The target is a DUF7344 domain-containing protein from Haloarculaceae.

Target sequence: MSPASDGGSDTSLSREEMYSLLASRWRRYTLYCLFVYTTPVSLATVADTVAEFEHGVPAETIPDERLTVYMRLYHTHVPKLASAGVVDYDQSEDTLSPDTGLAQLEPYLRADALDDLDDHGSWPIER

Starting nanobody, numbered sequentially along the chain: QVQLQESGGGLVQPGGSLRLSCAASGRTISDFLASWFRQAPGKEREFVAVAGSNGGSTFYADSVQGRFTVSRDDAKNTVYLQMNSLKPEDTAVYYCAIHDAKGNRPISSYWGQGTQVTVSA

Structure prediction before any mutation:
């Protein structure tokens, strides 16, 4: 009950926080973008990519869906990721970049770390 | 400007393996991210895998994690999807797509025509 702090900080994400952040498919796709695009990357580009991953068609053919994605990223997902220290959102440029917490999530973004890591052991990530 | 040609699909038994190829022409694709999608009959197309440019990170849909591996050979201007431990649920048309990794808007995405994978006894 009383916090017995050892001088170490609680700046790292807890397991519960990491699972909460990764529970959303759109948040996971957003984080993929930070690894596969040159950053800073515009939120609009991220929204288009998330829409393509979600719907499997070019974003230019689904303008209502990509607008919906953008609005949810802007109002919900990006604030949640930013407040957890996972992404850095630049409001003036409307861009995303990795923040220090992203590295903690990277092993879990490879999916087998969330549910299957203990069951499957090592899994090849490279060719 | 960029054309994608998929190949390697076919009929395979459950538990089998296939390797899909996506050959690009018109320009080098080393600065593009690459992704695979699939569409089963009567279902919406869904994300399968993505690989970043220049030896970048790879990510997978939960349903294929641990069984599929996306890779690329930039010298051959080609993207691959190695599919192991195939299940009937993997039966679909598989599509390759690439995007300029610089993130310019509108995103410059190019899509292939698809290759059929059928997993059946």
């Amino acid at each position: 009950m009383s916090p017995a702090s050892d001088g170490g900080s609680d700046t790292s994400l807890s397991r519960e926080e990491m699972y909460s952040l990764l529970a959303s498919r759109w948040r996971r796709y957003t984080l993929y973008c930070l690894f596969v695009y040159t950053t800073p990357v515009s939120l609009a580009t991220v929204a288009d990519t998330v829409a393509e991953f979600e719907h499997g068609v070019p974003a230019e053919t689904i303008p209502d869906e990509r607008l919906t994605v953008y609005m949810r990223l802007y109002h919900t997902h990006v604030p949640k990721l930013a407040s957890a220290g996972v992404v850095d959102y630049d409001q003036s440029e409307d861009t995303l970049s990795p923040d220090t917490g992203l590295a903690q999530l990277e092993p879990y973004l490879r999916a087998d770390a969330l549910d299957d890591l203990d069951d499957h052991g090592s899994w090849p990530i490279e060719r | 400007q960029v054309q994608l040609q998929e190949s390697g699909g076919g009929l395979v038994q459950p538990g089998g393996s296939l390797r899909l190829s996506c050959a690009a022409s018109g320009r080098t694709i080393s600065d593009f991210l690459a992704s695979w999608f699939r569409q089963a009959p009567g279902k919406e197309r869904e994300f399968v895998a993505v690989a970043g440019s220049n030896g970048g990170s790879t990510f997978y849909a939960d349903s294929v994690q641990g069984r599929f591996t996306v890779s690329r050979d930039d010298a051959k201007n080609t993207v691959y999807l190695q599919m192991n431990s195939l299940k009937p649920e993997d039966t679909a048309v598989y599509y390759c797509a690439i995007h300029d990794a610089k993130g310019n808007r509108p995103i410059s995405s190019y899509w292939g025509q698809g290759t059929q994978v059928t997993v059946s006894a």

All structures and binding effects here come from computer prediction, not from measurement.

The first candidate pairs F59L with S109D. The binder's Phe59, in CDR2, rests against target Tyr32, Phe35, Val36 and Leu109, while Ser109 in CDR3 hydrogen-bonds to target Glu52. The pair is predicted to diminish binding sharply. The nanobody docks differently, with Asp109 bonding to target His75 and Leu59 only grazing the surface. Repulsion between the aspartate and Glu52 may contribute, as may the missing ring.

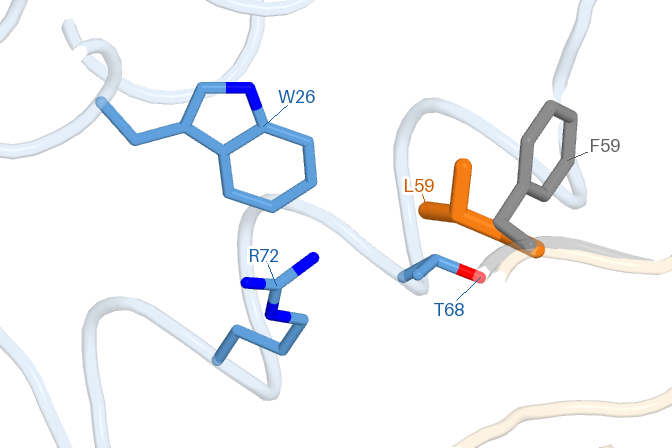
F59L near target Trp26, Thr68 and Arg72, with the two designs overlaid, the old side chain in gray, the new one in orange and target residues in blue. Throughout, dashed lines are the polar contacts of just the one model drawn; the text goes by what most predictions agree on, which may be fewer bonds.

The starting design remains the parent for R105D and I107R, both in CDR3. Arg105 forms a salt bridge with target Asp48, and Ile107 lies against target Thr45, Asp48 and Glu52. This candidate is expected to be a weaker binder. Neither new residue keeps a steady contact, and an aspartate probably suits this acidic patch poorly.

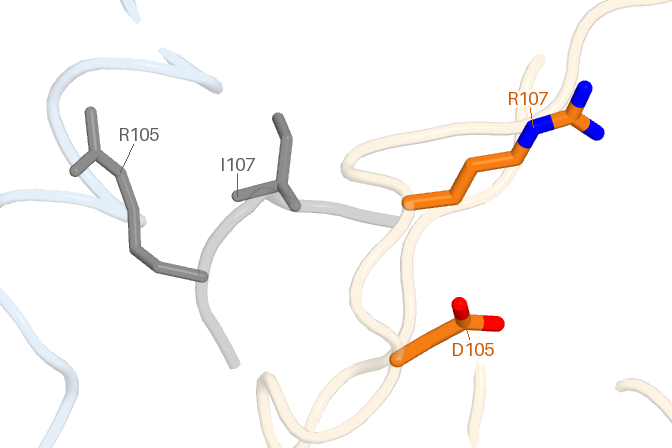
I107R and R105D in an overlay of the two designs, with no target residue close enough to draw.

F59M replaces the CDR2 ring that meets target Tyr32 and Phe35, and H99N replaces a CDR3 histidine bonded to target Glu52. Together they are predicted to diminish binding greatly. No reliable binding arrangement emerges, so the cause is hard to assign.

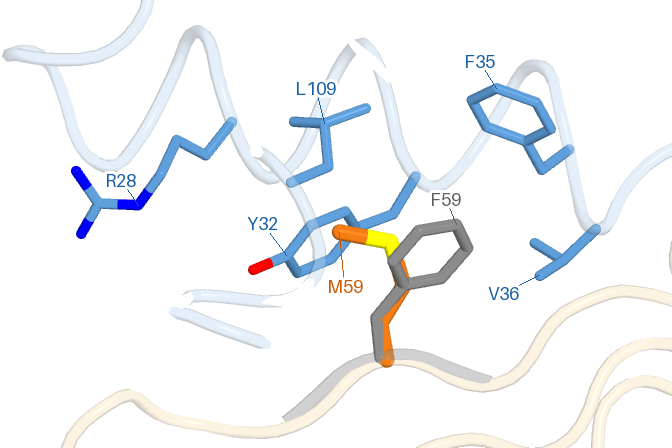
F59M overlaid on the parent complex, near target Tyr32, Phe35, Val36 and Leu109.

Next come L33E and H99R. Leu33 in CDR1 touches target Val36 and Tyr37, while His99 supplies that hydrogen bond to Glu52. A far weaker binder is expected, and its placement is uncertain. Glutamate may be costly on a hydrophobic patch, and arginine may be too long despite its complementary charge.

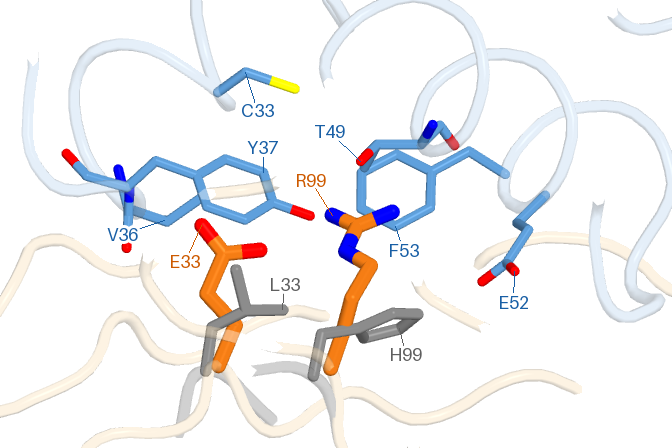
L33E and H99R overlaid on the parent complex, near target Val36, Tyr37, Glu52 and Phe53.

Two CDR2 positions change in G52D and F59Y. Gly52 just brushes target Val36, which Phe59 also covers. The substitutions are predicted to diminish binding severely, leaving no dependable docked structure. Both add polar atoms near a greasy surface, which could be the problem.

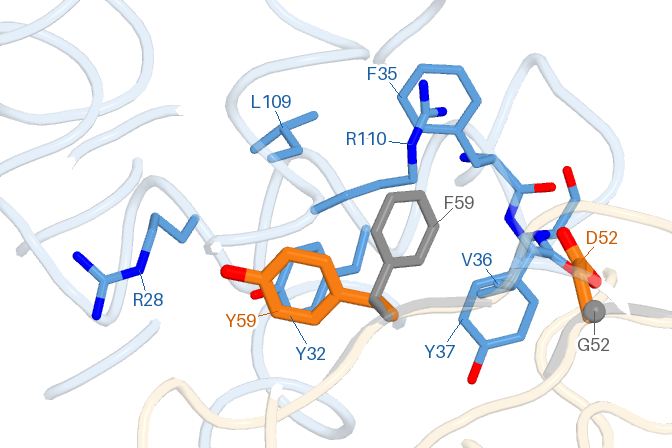
F59Y and G52D overlaid on the parent complex, near target Tyr32, Phe35 and Val36.

T58A trims a CDR2 threonine that makes only glancing contact with target Arg110. It is predicted to boost binding, and this candidate becomes the parent. Ala58 makes just as little contact, but the backbone of the binder's Gly56 now hydrogen-bonds to Arg110. The smaller side chain may let the loop settle differently.

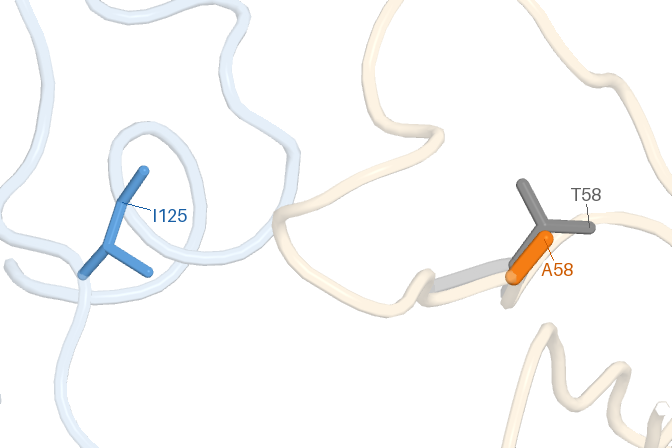
T58A beside target Ile125.

The following candidate carries S35D and G56L. Ser35 in CDR1 sits at the edge of target Phe53, and Gly56 provides the new CDR2 bond to target Arg110. It is expected to be a much weaker binder, with no trustworthy position on the target. Aspartate may be unwelcome beside the ring, or the loop may need glycine's flexibility.

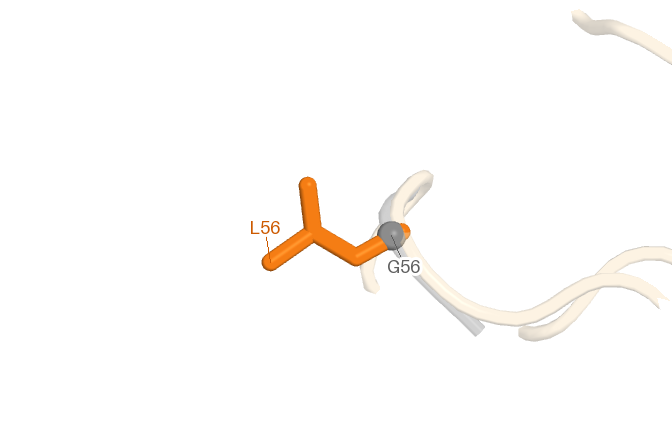
G56L, with no target residue close enough to draw.

In CDR3, I107L alters a residue resting on target Asp48, and S109D alters the serine bonded to target Glu52. This combination is predicted to diminish binding heavily. The nanobody relocates, placing Leu107 against target Tyr70, Met71 and Tyr74, and Asp109 against His75. The first candidate showed the same His75 bond, casting suspicion on the shared aspartate.

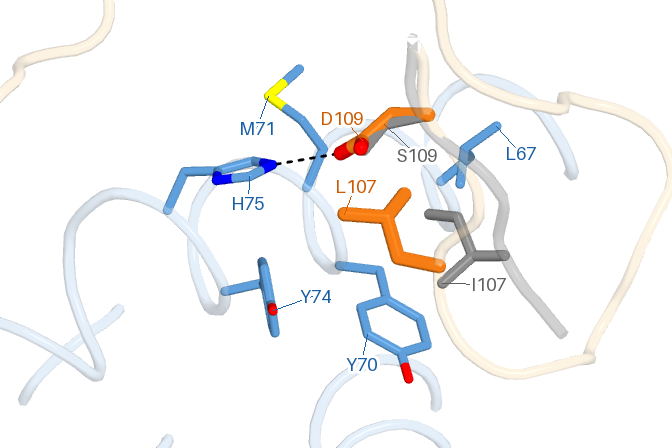
I107L and S109D with the two designs overlaid, near target Tyr70, Met71, Tyr74 and His75.

F59R is tried with A101W. Phe59 now reaches target Arg110 as well as its hydrophobic partners, and Ala101 in CDR3 makes a backbone hydrogen bond with target Thr38. The result is expected to be a far weaker binder, and it finds no convincing fit. Arginine seems a poor substitute for the ring, and tryptophan could crowd the backbone contact.

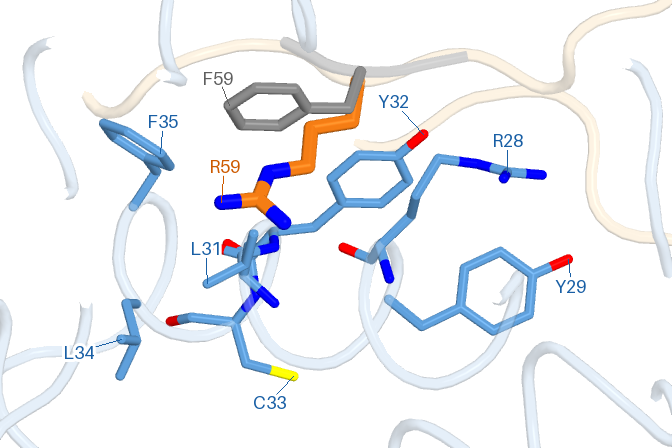
F59R overlaid on the parent complex, near target Arg28, Tyr29, Tyr32 and Phe35.

Another candidate combines S57I with I107L. Ser57 in CDR2 touches target Phe35, and Ile107 touches target Asp48. A stronger binder is expected, and both substitutions pass into the parent. Ile57 lies against target Tyr32 and Phe35 and bonds to Tyr32 through its backbone, as does the binder's Gly52. Leu107 spreads across target Asp48, Thr49 and Glu52. Fuller packing plausibly outweighs losses such as the Gly56 bond to Arg110, though neither substitution can claim the gain alone.

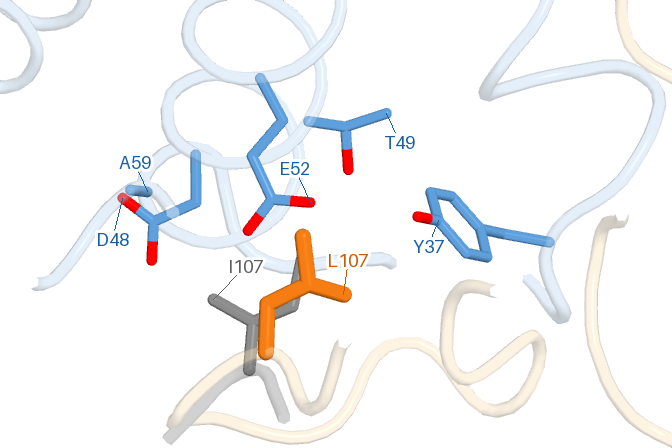
I107L among target Tyr37, Asp48, Thr49 and Glu52.

F32Y adds a hydroxyl to a CDR1 ring with no lasting target contact. Predicted binding is essentially unchanged, and the parent stays. Tyr32 finds no steady partner either, which likely explains the indifference.

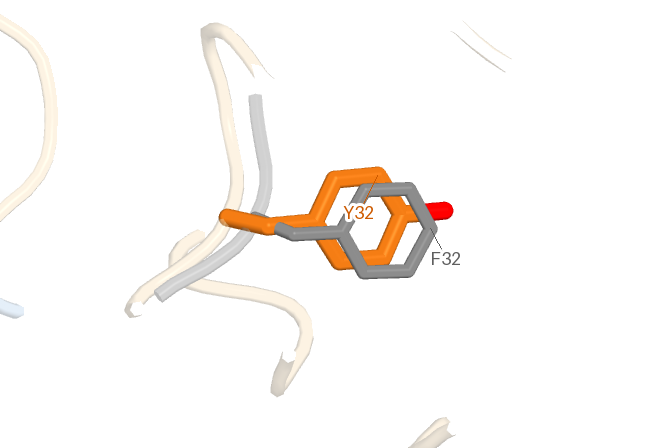
F32Y, with no target residue close enough to draw.

R105A and L107R move a positive charge along CDR3. Arg105 pairs with target Asp48, though it sits near target Arg66, and Leu107 covers target Asp48, Thr49 and Glu52. This candidate is expected to bind about as well as the parent, which is kept. Arg107 forms a salt bridge with Glu52 and a hydrogen bond with target Tyr37, while Ala105 hardly engages and CDR2 loses its bonds to target Tyr32. The gains and losses may cancel. Arg107 made no steady contact in the earlier candidate with Asp105, so its role seems to depend on context.

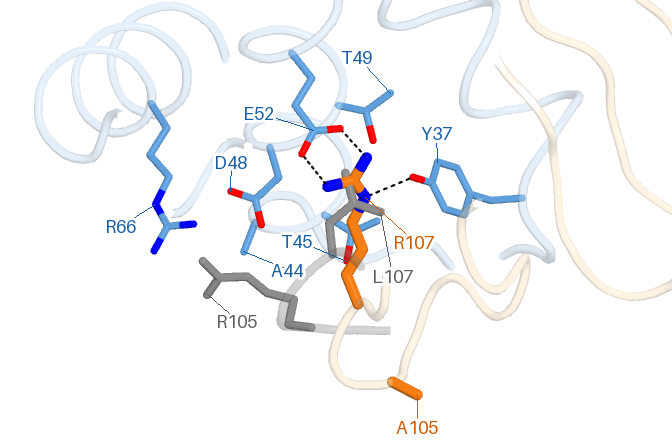
L107R and R105A near target Tyr37, Asp48, Glu52 and Arg66.

F59V shrinks the CDR2 side chain, which in this parent contacts target Arg28, Tyr29, Tyr32 and Leu109. On its own, it is predicted to diminish binding drastically. Val59 reaches only Tyr32, and the salt bridge between binder Asp62 and Arg28 disappears. Valine apparently cannot fill the space that the phenyl ring occupies.

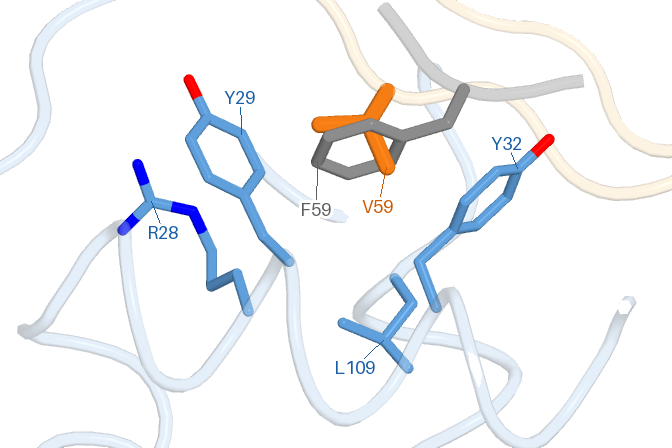
F59V near target Arg28, Tyr29, Tyr32 and Leu109.

G52L adds a side chain where the CDR2 backbone bonds to target Tyr32. The candidate is expected to be a much weaker binder and has no well-defined docking. Given the earlier candidate with aspartate here, there may be little room for a side chain, polar or not.

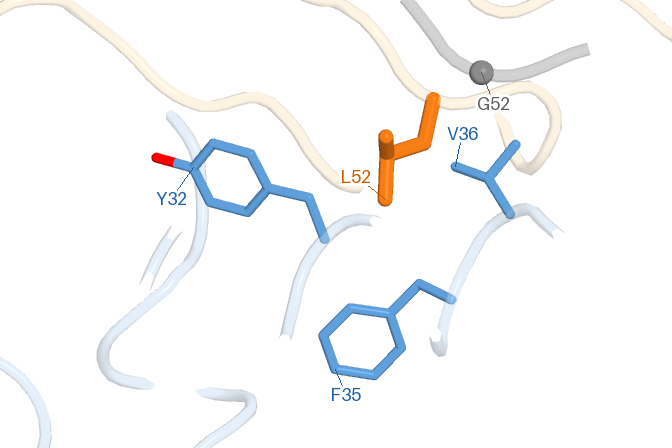
G52L near target Tyr32, Phe35 and Val36.

L33V shortens the CDR1 residue on target Val36 and Tyr37, while G103P replaces a CDR3 glycine whose backbone bonds to target Thr45. The pair is predicted to boost binding and is carried forward. Val33 keeps both partners, whereas Pro103 has no steady contact. The nanobody shifts, giving up the CDR2 bonds to target Tyr32 but bringing its Phe47, Val50 and Phe59 against target Tyr32, Val36 and Phe35, respectively. Better hydrophobic seating or a stiffer CDR3 could be responsible.

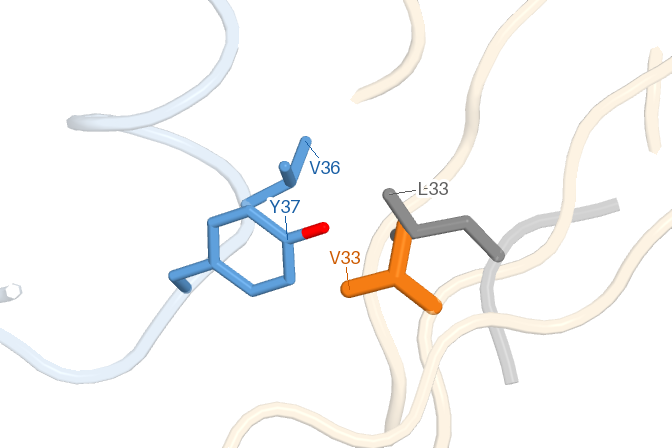
L33V against target Val36 and Tyr37.

V33L restores the leucine beside target Val36 and Tyr37, and V50Q changes a CDR2 valine nestled among target Tyr32, Val36 and Phe53. Together they are predicted to diminish binding steeply, and no credible complex forms. Earlier parents accommodated Leu33, so burying a polar glutamine is the likelier cause.

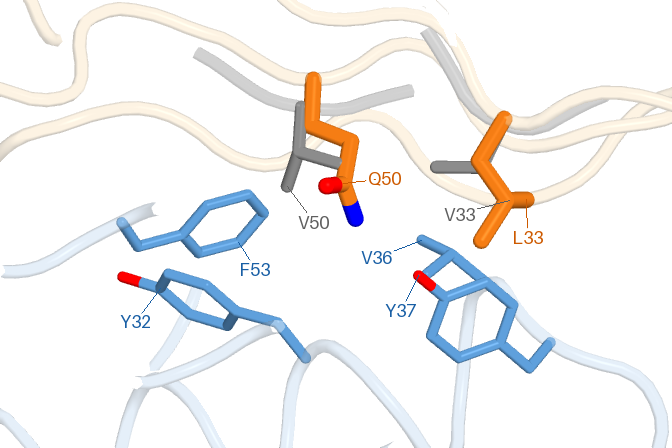
V50Q and V33L overlaid on the parent complex, near target Tyr32, Val36, Tyr37 and Phe53.

A58D and F59W alter neighbors in CDR2. Ala58 skims target Arg110, and Phe59 spans target Tyr32, Phe35, Val36, Leu109 and Arg110. A far weaker binder is expected. Asp58 finds no stable partner, and Trp59 meets target Tyr29, Tyr32 and Leu109 but misses Phe35 and Val36. The binder's Phe47 loses packing and its Asp62 salt bridge breaks, suggesting that the larger ring may disturb the surrounding fit.

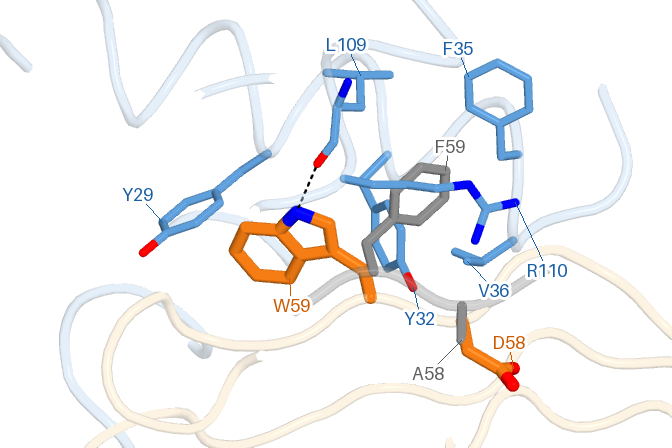
F59W and A58D near target Tyr29, Tyr32, Phe35, Leu109 and Arg110.

Also in CDR2, A51L enlarges a residue at the fringe of target Val36, and I57V shortens one touching target Phe35 and Glu106. Little change in binding is predicted, so the parent is retained. Leu51 remains peripheral, and Val57 keeps Phe35 while losing Glu106, a contact that seems to matter little.

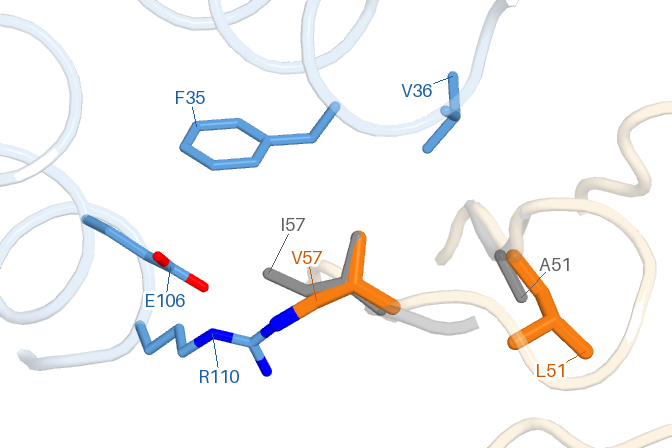
I57V and A51L near target Phe35, Val36, Glu106 and Arg110.

The best design overall carries L33V, S57I, T58A, G103P and I107L. It has a confidently modelled interface and is expected to be a much stronger binder than the starting nanobody.

Final sequence: QVQLQESGGGLVQPGGSLRLSCAASGRTISDFVASWFRQAPGKEREFVAVAGSNGGIAFYADSVQGRFTVSRDDAKNTVYLQMNSLKPEDTAVYYCAIHDAKPNRPLSSYWGQGTQVTVSA

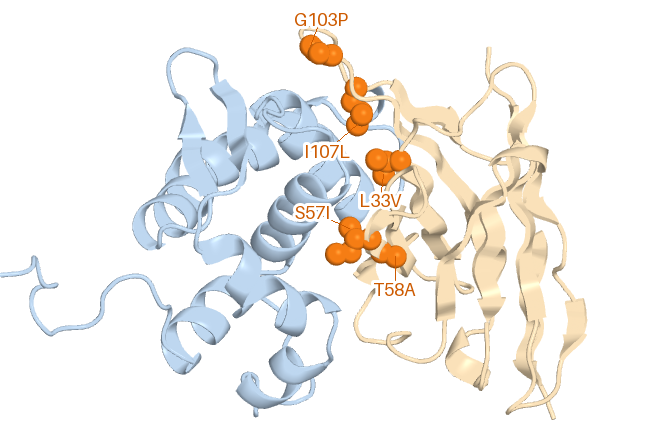
The whole final complex, with the target in pale blue, the binder in pale orange and the side chains that differ from the start as orange spheres.

The predictions favor a binder that covers the target's Tyr29, Tyr32, Phe35, Val36, Tyr37 and Phe53 with well-fitted hydrophobic side chains. Phe59 appears central, since every candidate replacing it has much weaker predicted binding, although only valine is tested alone. Around it sit Val33, Val50, Ile57 and the framework's Phe47, while framework Phe37 and Trp111 pack near target Glu52 and Gly56. Small residues suit CDR2 elsewhere, with glycine at 52 and alanine at 58.

At the target's acidic patch, the predictions favor neutral hydrogen-bonding partners for Glu52, namely His99 and Ser109, and leucine at 107 against Asp48 and Thr49. Framework Asp62 supplies a salt bridge to target Arg28. They argue against acidic residues facing Asp48 or Glu52, polar side chains in the hydrophobic center, bulk at binder position 52, and giving up the phenyl ring at 59.